User: The target is all-trans retinoic acid-induced differentiation factor: MCKTTRTDLSFIFFLLIFLYSWFPVTQGSVQKVCSQCGGGLRNSSAVGELCKFNSSFVLEGRCCLQRHGEQELIVGLDLWNCSLTQVDEYLDQAFTAVIIDLSDNPVTNMSESAFQGFISLQYLALPRLLECPGGNRSWEHVDIFKSERICKGQKDACNATGDMSWLCPENSLCQPDGPGMFQCACASSYYGYKCLKEGAFPMLEFFGILGPLTVLTSALLWLSQRRKAKSS

The starting nanobody is: EVQLQESGGGLVQAGGSLRLSCAASGRTSSILIMGWFRQAPGKEREFVAEIYRAGDITYYADSVKGRFTISRDNAKNTVYLQMNSLKPEDTAVYYCAALYAGPGVETYWGQGTQVTVSS

Expert: All structures and outcomes here are predicted, not measured in experiments.

User: What does swapping the binder's Glu50 to Arg and Tyr59 to Arg do?

Expert: The modelled interface deteriorates sharply. In CDR2, Glu50 hydrogen-bonds to target Asn54 and Tyr59 rests against target Gln66. With the arginines, no reliable binding position emerges, so their contacts are unknown. The starting design remains the parent.

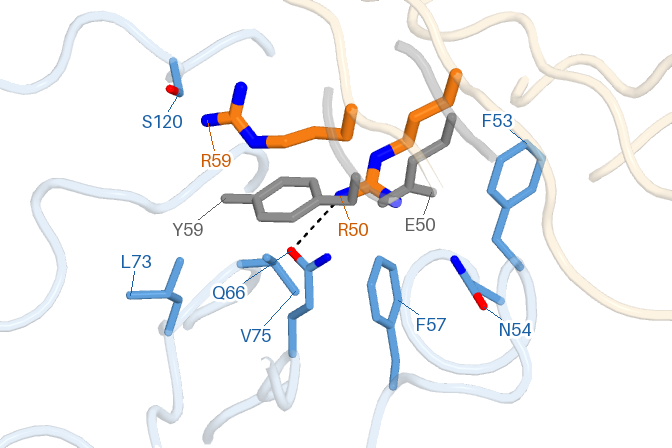
Glu50 to Arg and Tyr59 to Arg near target Asn54 and Gln66, with old side chains gray, new ones orange and target residues blue. Each close-up shows one of several predicted models, with close polar atoms joined by dashes; the discussion ignores those that don't recur across predictions.

User: And Met34 to Thr with Asp56 to Gly?

Expert: Predicted affinity increases, making this the parent. Neither position, in CDR1 and CDR2 respectively, holds a steady target contact before or after, so contacts don't explain the gain.

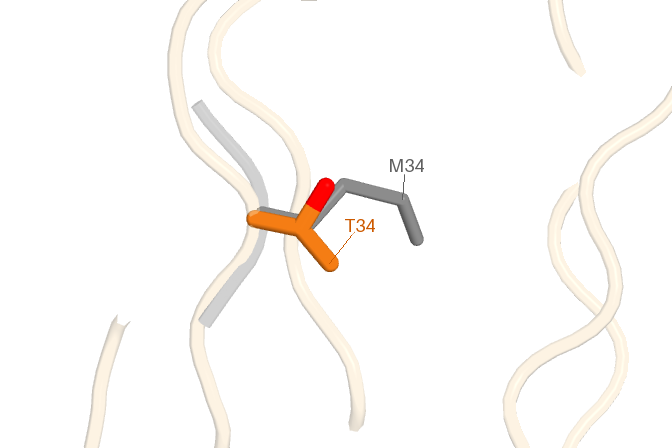
Met34 to Thr, with no target residue near enough to draw.

User: What about Ala97 to Leu and Leu99 to Lys, in CDR3?

Expert: Predicted affinity decreases greatly. Both positions still meet target Phe53, but Lys99 trades contact with target Leu50 for a hydrogen bond to the neighbouring Glu49 backbone. Extra bulk or charge may suit this hydrophobic helix face poorly.

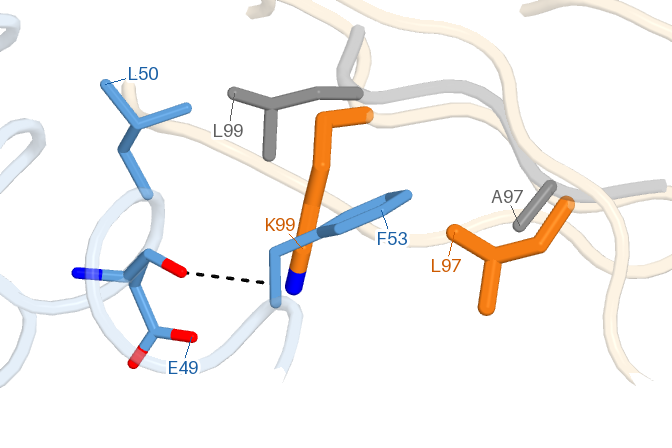
Ala97 to Leu and Leu99 to Lys beside target Glu49, Leu50 and Phe53.

User: Tyr59 to Leu with Leu99 to Ile?

Expert: The modelled interface deteriorates. Ile99 keeps leucine's contacts with target Leu50 and Phe53. Tyr59 reaches target Gln66 and His68 in this parent, whereas the shorter leucine reaches only Gln66. Either swap could be responsible.

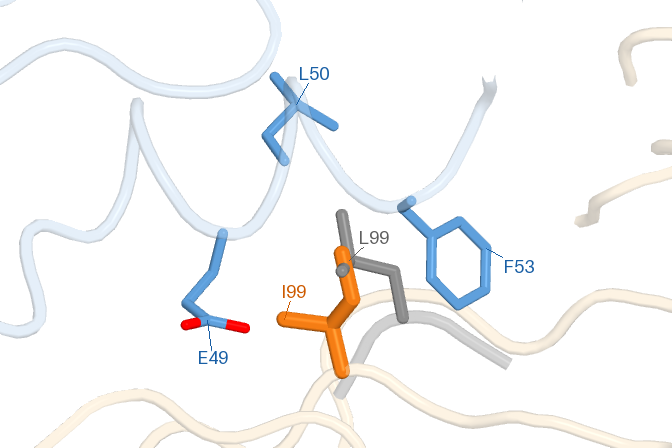
Leu99 to Ile beside target Leu50 and Phe53.

User: How about Tyr59 to Thr and Leu99 to Met?

Expert: This round decreases predicted affinity. Methionine preserves the contacts with target Leu50 and Phe53, while the small Thr59 loses target His68 and only grazes Asn54 and Gln66.

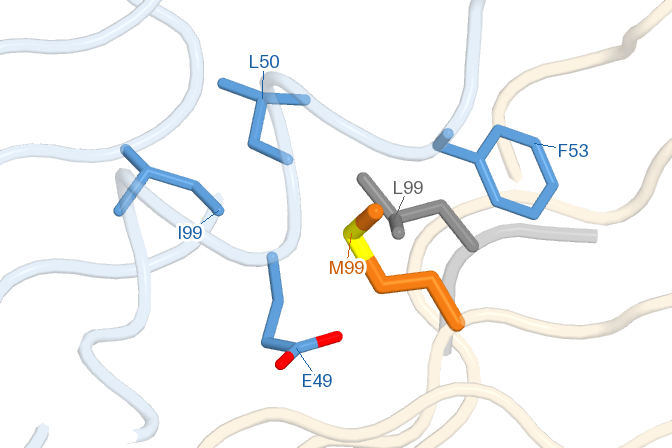
Leu99 to Met near target Leu50, Phe53 and Ile99.

User: What follows from Gly35 to Arg with Leu99 to Phe?

Expert: The modelled interface deteriorates severely. In CDR1, Gly35 just brushes target Phe53; arginine instead meets target Phe57 and hydrogen-bonds to the Leu50 backbone. The nanobody shifts, and its positions 33, 97 and 99 all lose Phe53, suggesting too little room for the added bulk.

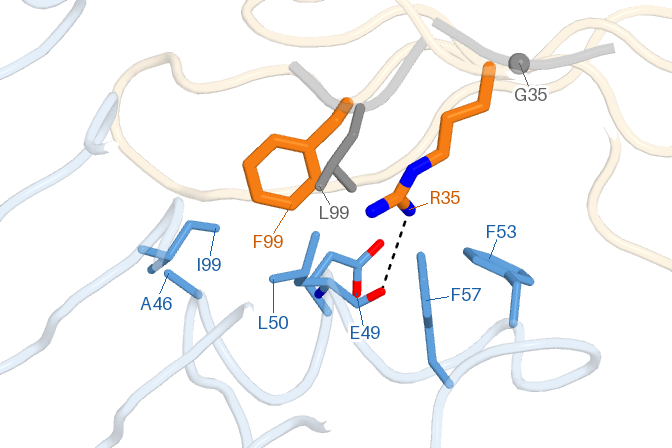
Gly35 to Arg and Leu99 to Phe among target Leu50, Phe53 and Phe57.

User: And Ser29 to Asp with Leu99 to Phe?

Expert: Predicted affinity decreases. Asp29 turns a faint CDR1 contact with target His141 into a hydrogen bond, and Phe99 adds target Glu49 and Ile99 to leucine's partners. However, binder Val105 loses target Tyr123, perhaps because the ring disturbs CDR3.

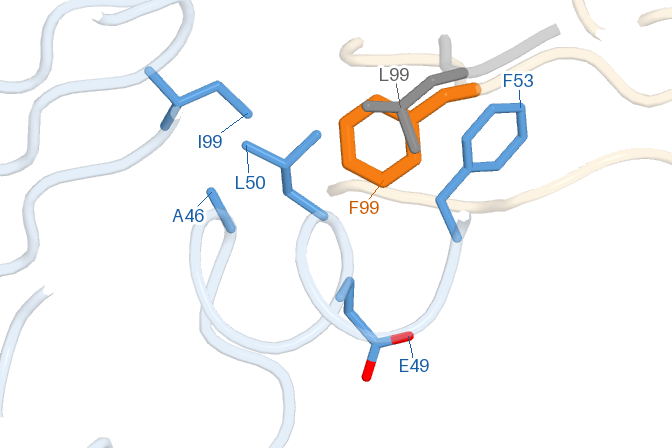
Leu99 to Phe near target Glu49, Phe53 and Ile99.

User: Tyr59 to His with Leu99 to Phe?

Expert: Again the modelled interface deteriorates. His59 hydrogen-bonds to target Gln66 but gives up His68. Phe99 makes the same extra contacts, and Val105 again loses target Tyr123. The repetition casts suspicion on phenylalanine, though it is never tested alone.

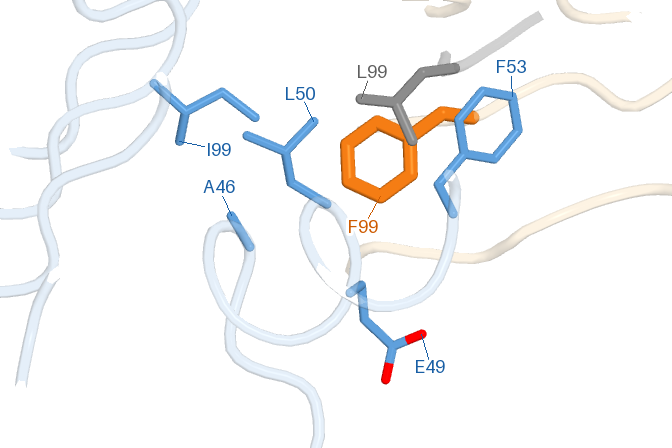
Leu99 to Phe beside target Ala46, Leu50 and Phe53.

User: What do Ile33 to Val and Glu50 to Arg do?

Expert: They bring a large decrease in predicted affinity. Valine retains CDR1's contact with target Phe53, but Arg50 lies against target Phe57 without glutamate's hydrogen bond to Asn54. Both rounds containing Arg50 fare badly, suggesting that a long, positive side chain fits poorly here.

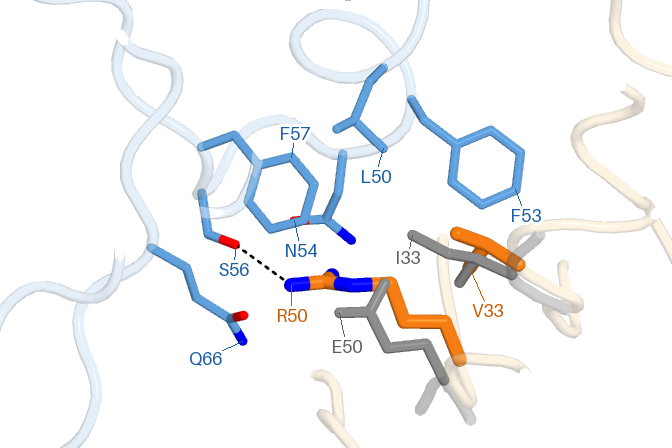
Ile33 to Val and Glu50 to Arg near target Phe53, Asn54 and Phe57.

User: Gly35 to Met and Gly102 to Phe?

Expert: The modelled interface deteriorates greatly. Met35 presses against target Phe53, Asn54 and Phe57, while binder Glu50 loses its bond to Asn54. In CDR3, Phe102 lacks glycine's backbone hydrogen bond to target Lys152. Either position may need to stay small.

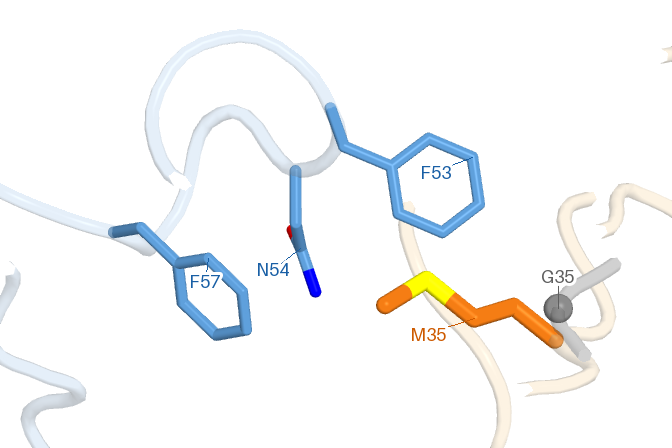
Gly35 to Met beside target Phe53, Asn54 and Phe57.

User: How do Ser30 to Leu and Ile57 to Pro fare?

Expert: The modelled interface improves, and both swaps enter the parent. Ser30 has no steady partner, whereas leucine reaches from CDR1 to target Lys152. In CDR2, proline replaces a glancing contact with target Ser120 by settling against His68. Both plausibly add nonpolar contact with the target's strands, and their contributions can't be separated.

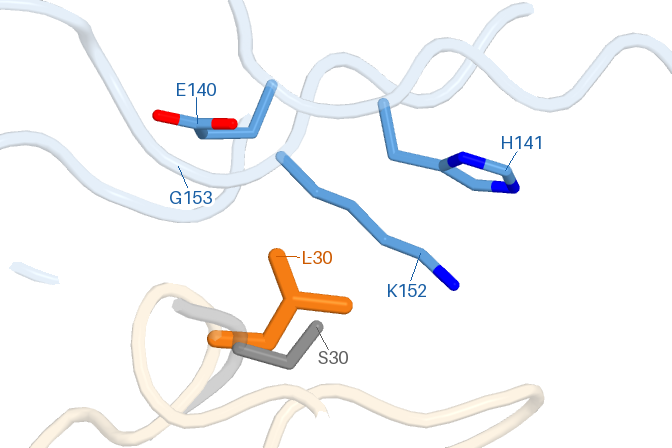
Ser30 to Leu near target His141 and Lys152.

User: Ile33 to Val with Tyr52 to His?

Expert: Predicted affinity is essentially unchanged, so the parent stays. Val33 keeps target Phe53 but loses Phe57. In CDR2, His52 keeps target Val98 but lacks tyrosine's hydrogen bond to Gln66. Binder Glu50 also touches target Asn54 without bonding, so that bond seems dispensable.

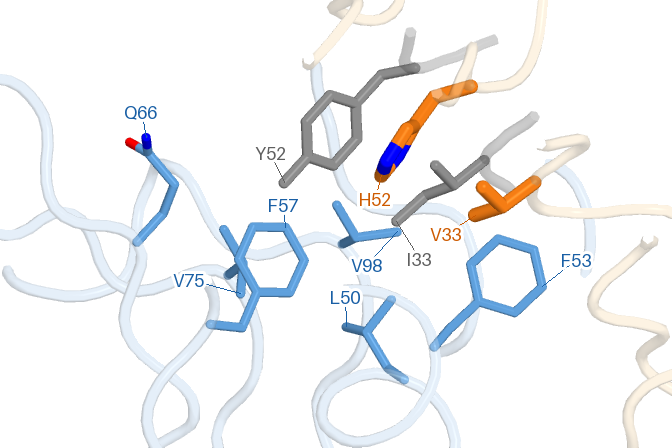
Ile33 to Val and Tyr52 to His near target Phe53, Gln66 and Val98.

User: What about Ala54 to Ser and Ala97 to Trp?

Expert: Predicted affinity decreases steeply. In CDR2, Ala54 skims target Ile119, Ser120 and Gln122, whereas serine bonds to the target's Gln154 backbone. Trp97 still meets target Phe53, but the nanobody moves and Leu30 loses target Lys152. Tryptophan's bulk may force that shift.

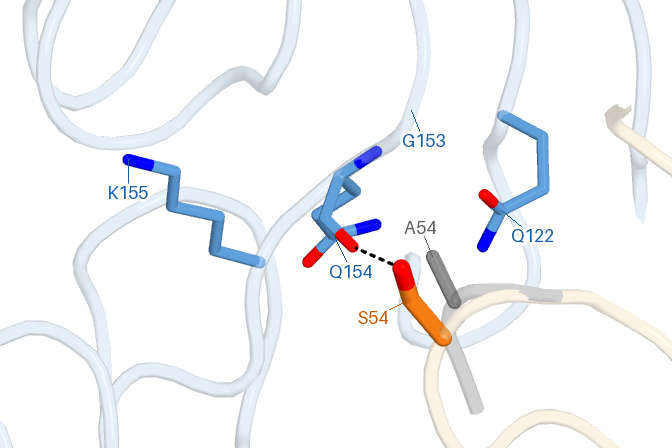
Ala54 to Ser near target Gln122 and Gln154, with the old binder overlaid on the new pose.

User: Arg27 to Ser with Tyr59 to Asp?

Expert: The modelled interface holds about level, and neither swap is kept. Serine drops CDR1's hydrogen bond to target His141. Asp59 exchanges contact with target Gln66 for hydrogen bonds to Asn54 and Ser56, possibly compensating.

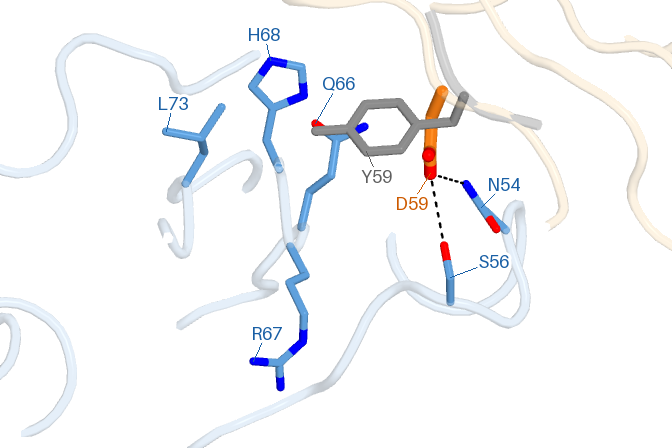
Tyr59 to Asp near target Asn54, Ser56 and Gln66.

User: And Arg53 to Lys with Gly104 to Thr?

Expert: Predicted affinity hardly moves, leaving the parent in place. In CDR2, Arg53 has no steady contact in this parent, and lysine merely brushes target Gln122. Position 104, in CDR3, has no lasting partner either way.

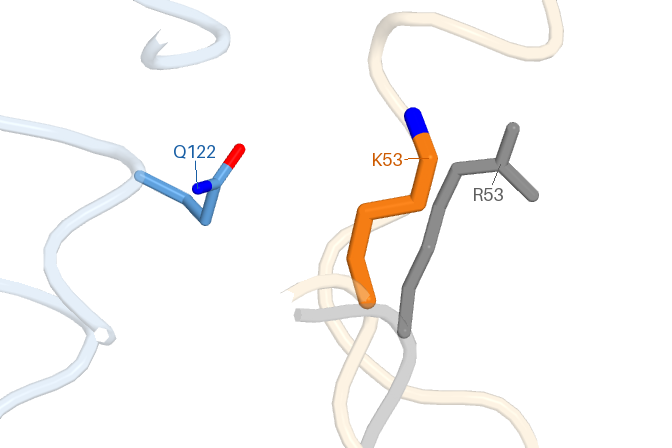
Arg53 to Lys near target Gln122.

User: Ser29 to His with Tyr59 to Thr?

Expert: There is little change in predicted affinity, and the parent stands. His29 and Thr59 hydrogen-bond to target Glu140 and Gln66, which their predecessors simply touch, while binder Arg27 loses its bond to target His141. Such polar bonds may do little more than replace bonds to water.

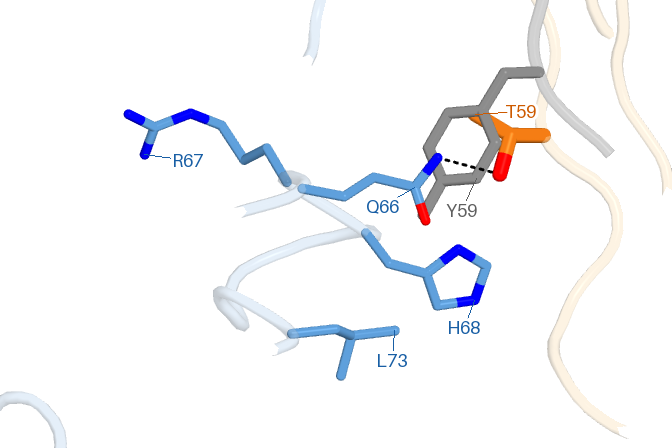
Tyr59 to Thr beside target Gln66 and His68.

User: What happens with Arg53 to Lys and Leu99 to Thr?

Expert: Predicted affinity increases, giving a new parent. Binder position 53 still has no steady partner. Thr99 keeps target Leu50 and Phe53, while binder Ile33 gains target Leu50 and Val98. The smaller threonine may let its neighbours settle closer. Lys53 brings no gain in its earlier pairing, which points toward Thr99 without isolating it.

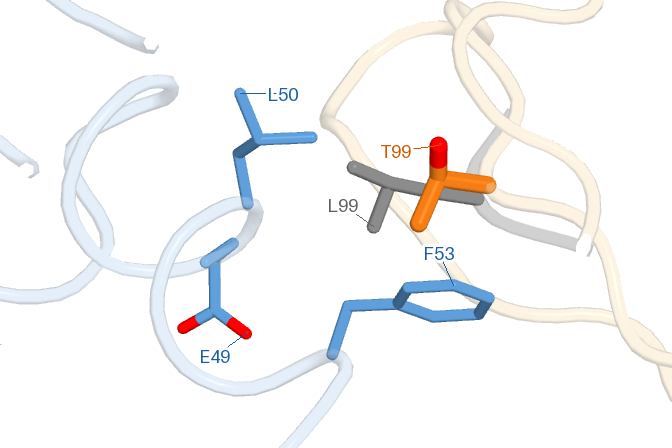
Leu99 to Thr beside target Leu50 and Phe53.

User: Which design is best overall?

Expert: This latest parent, carrying Ser30 to Leu, Met34 to Thr, Arg53 to Lys, Asp56 to Gly, Ile57 to Pro and Leu99 to Thr. Its interface is modelled with confidence and improves greatly on the start: EVQLQESGGGLVQAGGSLRLSCAASGRTSLILITGWFRQAPGKEREFVAEIYKAGGPTYYADSVKGRFTISRDNAKNTVYLQMNSLKPEDTAVYYCAATYAGPGVETYWGQGTQVTVSS

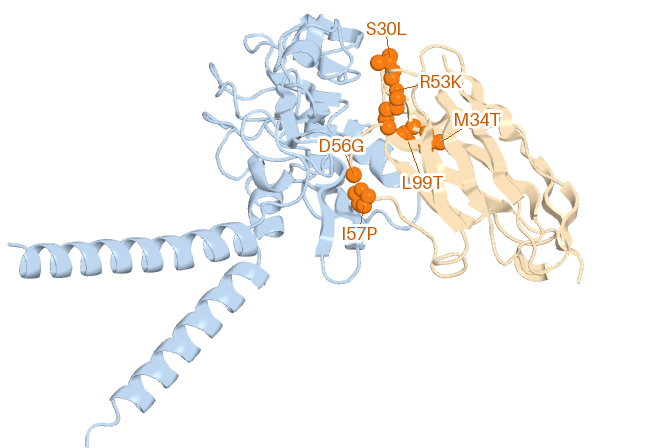
The final complex, with the target pale blue, the binder pale orange and changed side chains as orange spheres.

User: So what does this target want from a binder?

Expert: The predictions favor a snug, mostly nonpolar cradle for target Phe53, formed by binder Ile33, Phe37, Ala97, Thr99 and Thr107, with Glu50 facing target Asn54 and Val105 against target Tyr123. At the edges, they favor Leu30 together with Pro57, and retain glycines at 56 and 102, whose backbones bond to target Ser120 and Lys152. Binder positions 27, 29 and 59 accept some polar replacements, depending on the accompanying swap.

They disfavor designs with arginine at binder position 50, bulky side chains at 35, 97 or 102, or Lys, Ile, Met or Phe at 99, although all that evidence comes from paired swaps. Compact side chains around the target's helix appear to matter more than extra hydrogen bonds.